# Mutations in a minibinder against a HutD-family protein

The target is a HutD-family protein from Sphingopyxis.

Target sequence: MTSVRHLPAEARIARAWRNGGGVTRDVALFPEGAGDEDFLWRASIATIAADGPFSPWPGVDRALMLLHGKLTLAVGDDERDLEAGDPAQAFAGEEAVSARPCGGACIVLNLMARRGDARIMLERWTTGRLSKADQLLLLAESATTIGLNGQSINLAAEDALLLTPKEVTGLTFDHPVIVAEIFSGAEQFAQI

Starting binder sequence: MDVEKYIKDHVLTEEEIKKHKKYMEKMGITYEEILEMFQEYFDKNKDKKTPEEIAKDFFGVDI

Predicted complex (target, then binder):
Amino acid sequence: MTSVRHLPAEARIARAWRNGGGVTRDVALFPEGAGDEDFLWRASIATIAADGPFSPWPGVDRALMLLHGKLTLAVGDDERDLEAGDPAQAFAGEEAVSARPCGGACIVLNLMARRGDARIMLERWTTGRLSKADQLLLLAESATTIGLNGQSINLAAEDALLLTPKEVTGLTFDHPVIVAEIFSGAEQFAQI
Amino acid sequence: MDVEKYIKDHVLTEEEIKKHKKYMEKMGITYEEILEMFQEYFDKNKDKKTPEEIAKDFFGVDI
Repeated sequence: MTSVRHLPAEARIARAWRNGGGVTRDVALFPEGAGDEDFLWRASIATIAADGPFSPWPGVDRALMLLHGKLTLAVGDDERDLEAGDPAQAFAGEEAVSARPCGGACIVLNLMARRGDARIMLERWTTGRLSKADQLLLLAESATTIGLNGQSINLAAEDALLLTPKEVTGLTFDHPVIVAEIFSGAEQFAQI
Repeated sequence: MDVEKYIKDHVLTEEEIKKHKKYMEKMGITYEEILEMFQEYFDKNKDKKTPEEIAKDFFGVDI
């Protein structure tokens, strides 16, 4: 029997940024019950309405994917012009990062992994794949039917599933999904 | 709890509140909806944390 956590978008609790420039909704934190100081990894969806800096996150590696809108992302001296559909952008949490929405508010998926404890690969998958990750987070961009071990799961836009790849015997999608492959720290990695 | 009064008195400056109102209009979110978000977050955490800790956590996350 496969452990699957349903993470519906409508169940998320929003938090507003202090500077008023955006709103964040946590998708998942690991371990369950973790907060900002003790997560091993975290997934969130943010709406960005104003130009501004990201907070620094020492010891954290980040991946950011634009879900809606256009955004200029500055990472150190490097500017990256992003549109929805572009691949994830990776950067260290120590980097000076800022964002400028172009023409309206943007929506981003943000993945954070505490360096040494977790590592994340973030991309869109068109079909299910075998994975050596310790956890998979699937995020629907639009209404999507997931086939998992012979069962159908219907996801609305921005709904997510958290599952364990070792328990997966079949995985199918009727639309592309965003997948975060989450790998436990170096000790597990060294055992391979 | 009167979350609007609490925020005005203890959490955000008047200028920060003006920024929230300005930017939330761009997102199609009213300031009243922000207060409802805070109330919901407060209710979930009030048995574990003080109001000050809750407000810090709610407004302390950004991207």

All structures and binding outcomes described here come from computation, not from measurement.

## 1. E16T and F59M

With E16T and F59M in the binder, computed binding goes down sharply. In the starting design, E16 in helix 2 forms a salt bridge with target R18, while F59 in helix 4 rests against target A16 and R18. The variant cannot be placed reliably. Losing either the charge or the ring could be responsible, and the starting design remains the parent sequence.

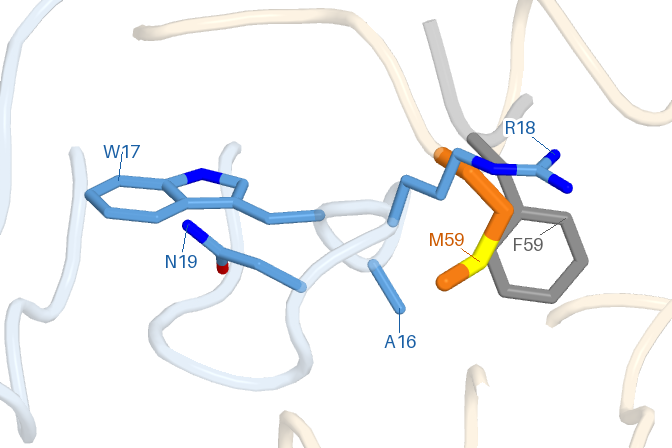
F59M is overlaid on the earlier pose near target A16 and R18, with the old side chain gray, the new one orange and target residues blue. Only one of the repeated predictions is pictured each time, with dashes for its possible hydrogen bonds; the text follows the consensus of the predictions, so the two can differ.

## 2. V11E and M27F

Together, V11E and M27F are expected to hurt, and neither is kept. Binder V11 in helix 1 hydrogen-bonds to target R18 through its backbone, and M27 in helix 2 lies against target G22, T47 and A49. A rigid ring may fit there less well than flexible methionine, but the new pose is uncertain and the two effects cannot be separated.

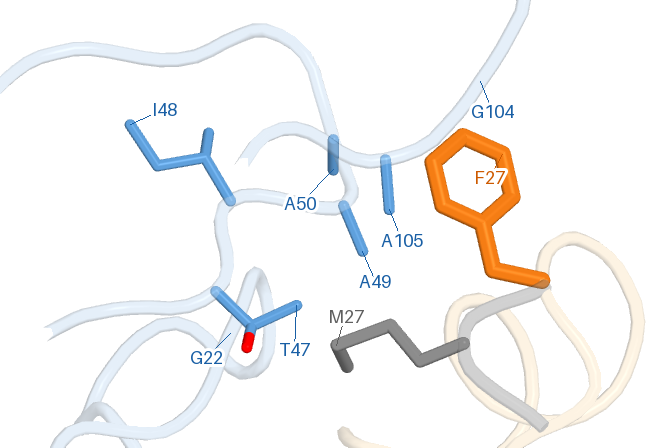
M27F is shown beside target G22, T47 and A49.

## 3. F59Y

F59Y is predicted to improve binding greatly and enters the parent sequence. Tyrosine keeps phenylalanine's contacts with target A16 and R18, including the backbone hydrogen bond to R18. Elsewhere, binder H20, Y23 and M37 gain contacts with target N19, A49 and V23, respectively, while some contacts with target W17 and R18 disappear. The added hydroxyl has no evident partner, so the local contacts do not explain the gain.

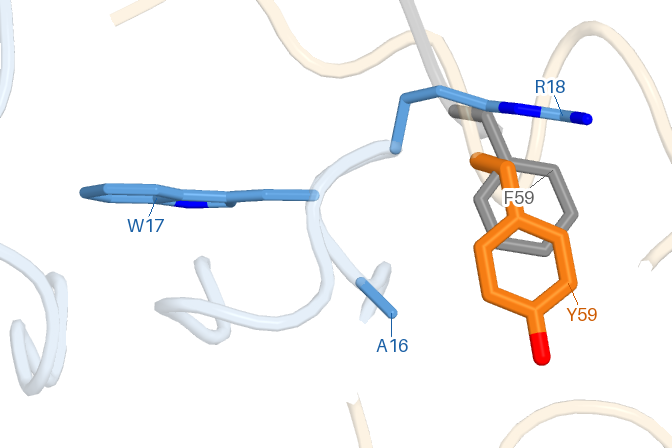
F59Y is shown with target A16, W17 and R18.

## 4. F58L

Predicted affinity is much lower with F58L, which is discarded. Binder F58 in helix 4 lies against target R15 and A16 and shares a backbone hydrogen bond with A16. The leucine variant has no dependable pose, suggesting that hydrophobicity alone cannot replace the broad, flat ring.

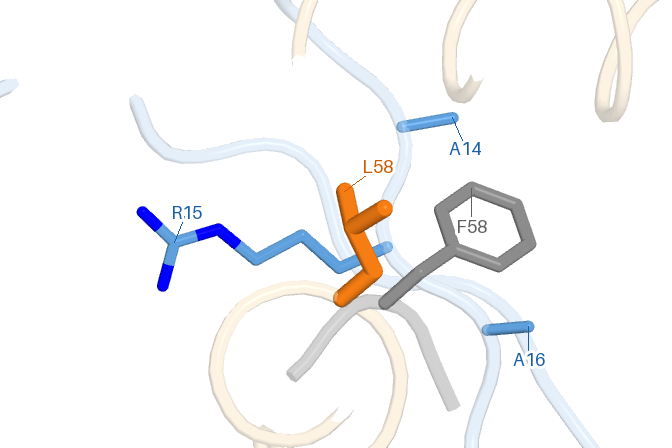
F58L is shown near target A14, R15 and A16.

## 5. E40K and D62S

The predicted effect of E40K with D62S is positive, and both are carried forward. In helix 3, E40 contacts target I13, whereas K40 only grazes target E10 and I13. In the binder's terminal loop, D62 hydrogen-bonds to target S55 but sits near the like charge of target D36. Serine removes that charge, touches target W17 and hydrogen-bonds to the backbone of P53 and S55. Relief of repulsion is a plausible cause, although neither mutation is tested alone.

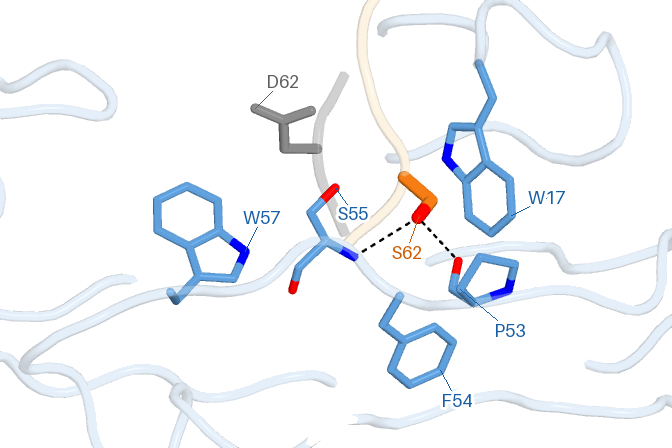
D62S is shown among target W17, P53, S55 and W57.

## 6. V3A and S62I

Computed binding goes up with V3A and S62I, so both join the parent sequence. Binder position 3, in helix 1, makes no lasting target contact before or after. I62 gives up serine's side-chain hydrogen bonds but nestles against target W17, N19 and F54, with its backbone bonded to target S55. Covering this largely aromatic patch may account for the gain, though an indirect contribution from V3A remains possible.

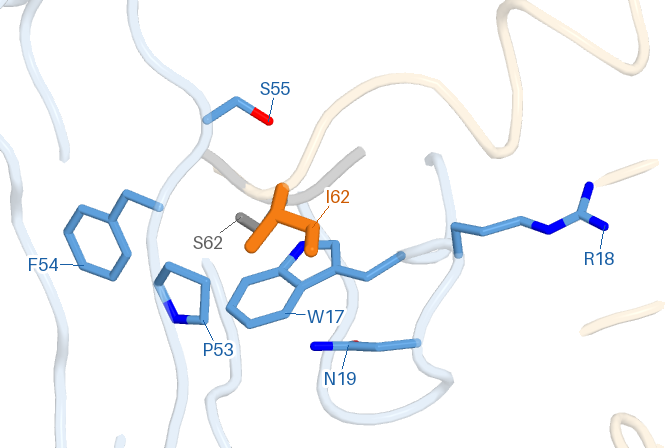
S62I is shown with target W17, N19, F54 and S55.

## 7. I29D and M37Y

I29D with M37Y is predicted to impair binding severely, and the pair is dropped. Binder I29, in a loop, and M37, in helix 3, both touch target V23. Afterward neither position does: D29 forms a salt bridge with target R25, and Y37 retains only the contact with target A14. The new charge pair apparently cannot offset the disturbed packing.

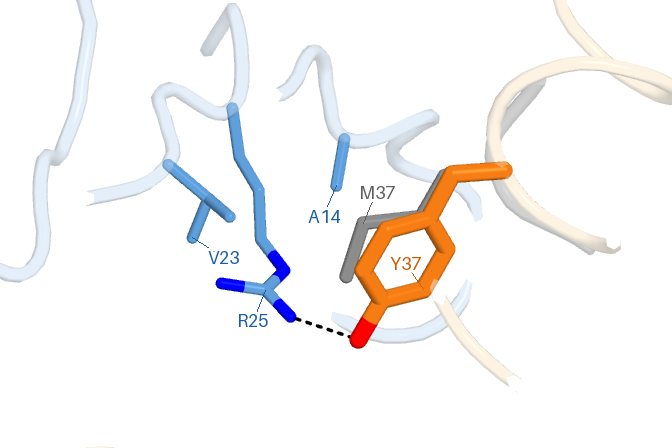
M37Y is shown beside target A14, V23 and R25.

## 8. F58E

For F58E, the predicted effect is strongly negative, leaving the parent sequence unchanged. Glutamate could in principle pair with target R15, but no reliable complex emerges. As in step 4, the likely cost is the loss of the ring that covers target R15 and A16.

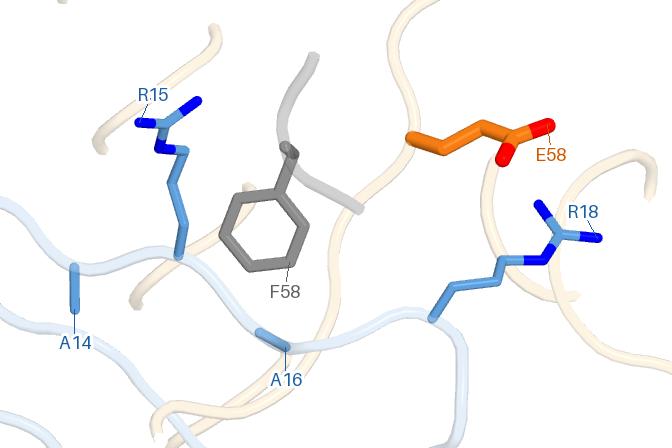
F58E is overlaid on the earlier pose near target R15 and A16.

## 9. E16F

E16F is expected to hurt considerably and is not retained. Phenylalanine cannot reproduce the salt bridge from binder E16 to target R18, and the variant's placement is uncertain. This single mutation suggests that the charge pair matters, consistent with step 1.

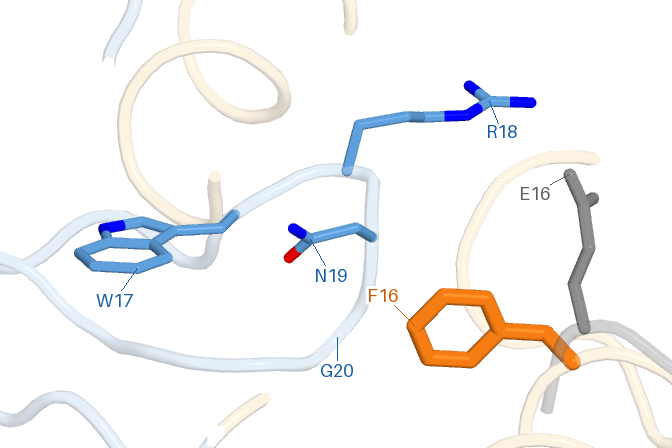
E16F is overlaid on the earlier pose beside target R18, N19 and G20.

## 10. F58Y and V61M

Combining F58Y and V61M makes predicted affinity far lower, and the parent sequence stands. Binder F58 contacts target R15 and A16, and V61 in the terminal loop touches target W57, but the variant finds no convincing pose. Position 58 may not tolerate the hydroxyl that suits position 59, or the longer methionine may be at fault.

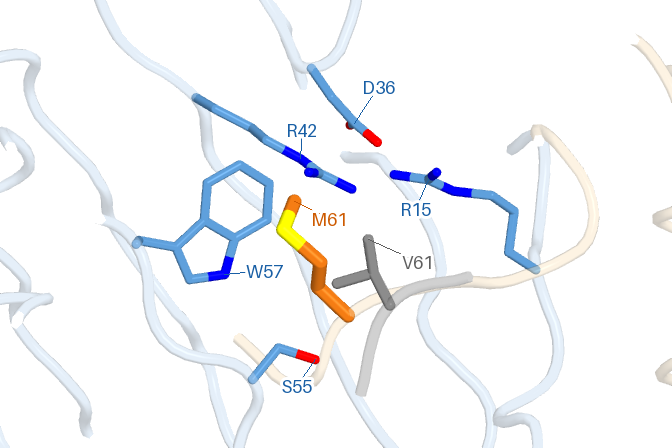
V61M is overlaid on the earlier pose near target R15, S55 and W57.

## 11. M37D

M37D leaves computed binding essentially unchanged and is not adopted. Methionine touches target A14 and V23, whereas aspartate touches target I13 and A14 and hydrogen-bonds to the A14 backbone. The polar bond may compensate for lost packing, so this position appears not to require a hydrophobic side chain.

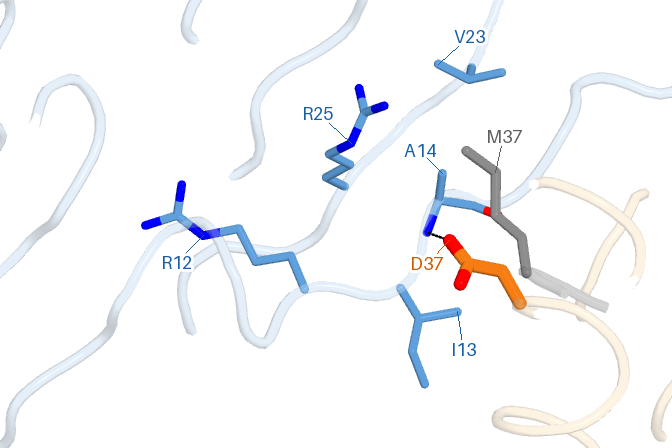
M37D is shown with target I13, A14 and V23.

## 12. Y59L and I62D

With Y59L and I62D, computed binding goes down steeply, and both are set aside. Binder L59 preserves the contacts with target A16 and R18, but D62 loses isoleucine's close fit and only brushes target W17, T24 and S55. This points to aspartate as a poor match, in line with steps 5 and 6, although losing the ring at position 59 may also contribute.

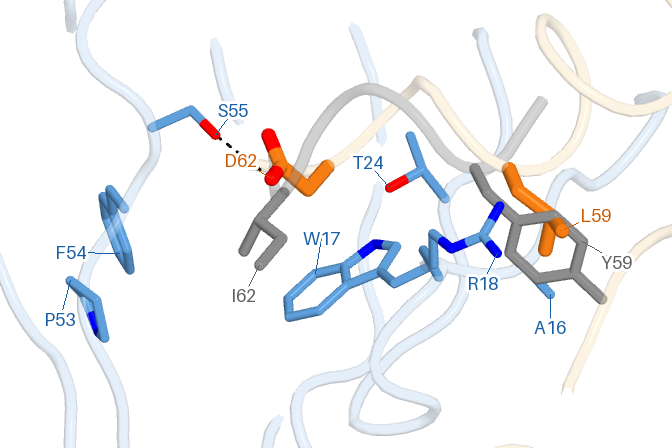
I62D and Y59L are shown with target A16, W17, R18, F54 and S55.

## 13. H20Y and F58E

H20Y with F58E has a large negative predicted effect and is rejected. Binder H20 in helix 2 hydrogen-bonds to the backbone of target R18 and G20, while the variant cannot be positioned with confidence. Because F58E alone is already expected to hurt greatly, this step says little about H20Y.

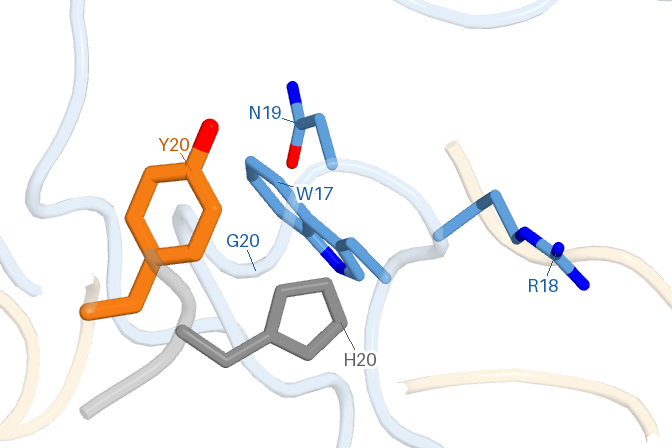
H20Y is overlaid on the earlier pose beside target R18, N19 and G20.

## 14. Y59F

The reversion Y59F is predicted to impair binding, so tyrosine stays. Either ring contacts target A16 and R18. With phenylalanine, however, binder F58 loses its backbone bond to target A16, and binder H20 trades a bond to target G20 for one to W17. The outcome agrees with step 3 and may reflect a subtle change in how the binder sits.

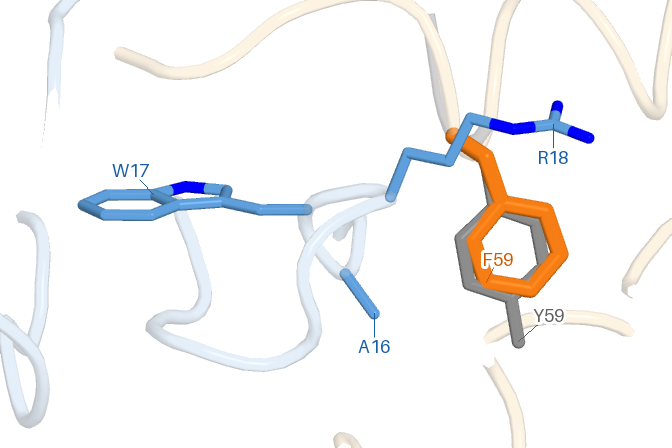
Y59F is shown with target A16, W17 and R18.

## 15. L12E and Y23Q

Predicted affinity is much lower after L12E and Y23Q, and neither is kept. Binder L12, in a loop, leans on target R18, whereas E12 has no stable target partner. Y23 in helix 2 spans target G20, G21, A49 and A50, but Q23 reaches only target N19 and G20. Binder V11 and E16 also lose their bonds to target R18, suggesting that one or both original side chains support this whole region.

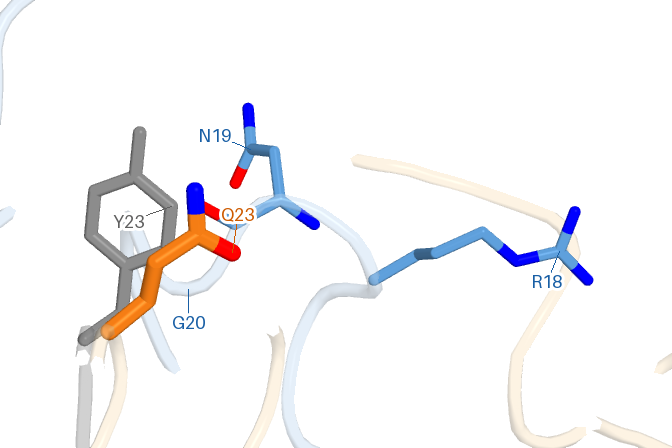
Y23Q is shown near target R18, N19 and G20, with the old binder overlaid on the new pose.

## What the predictions favor

The best design in the series is that of step 6. It differs from the start by V3A, E40K, F59Y and D62I, has much higher predicted affinity and forms a confidently modelled interface.

Final binder sequence: MDAEKYIKDHVLTEEEIKKHKKYMEKMGITYEEILEMFQKYFDKNKDKKTPEEIAKDFYGVII

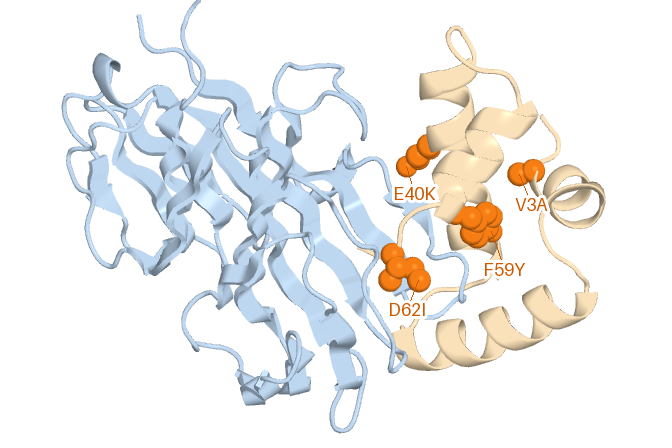
The final complex is shown with the target pale blue, the binder pale orange and side chains that differ from the start as orange spheres.

The predictions favor a binder that follows the target from I13 to V23, with phenylalanine at binder position 58 against target R15 and A16, tyrosine at 59 against target A16 and R18, and glutamate at 16 paired with target R18. Single mutations support each of these choices. Paired mutations suggest, less firmly, isoleucine at 62 against target W17 and F54, leucine at 12 and tyrosine at 23. Binder H20 supplies hydrogen bonds to the target backbone but is never tested alone, and position 37 accepts either methionine or aspartate.

The predictions disfavor removing the ring at binder position 58, the hydroxyl at 59 or the charge at 16. Variants with acidic residues at 11, 12, 29 or 62 also have lower computed binding, though always alongside another mutation. Despite the target's arginines, added negative charge appears to be a poor general substitute for close nonpolar contact.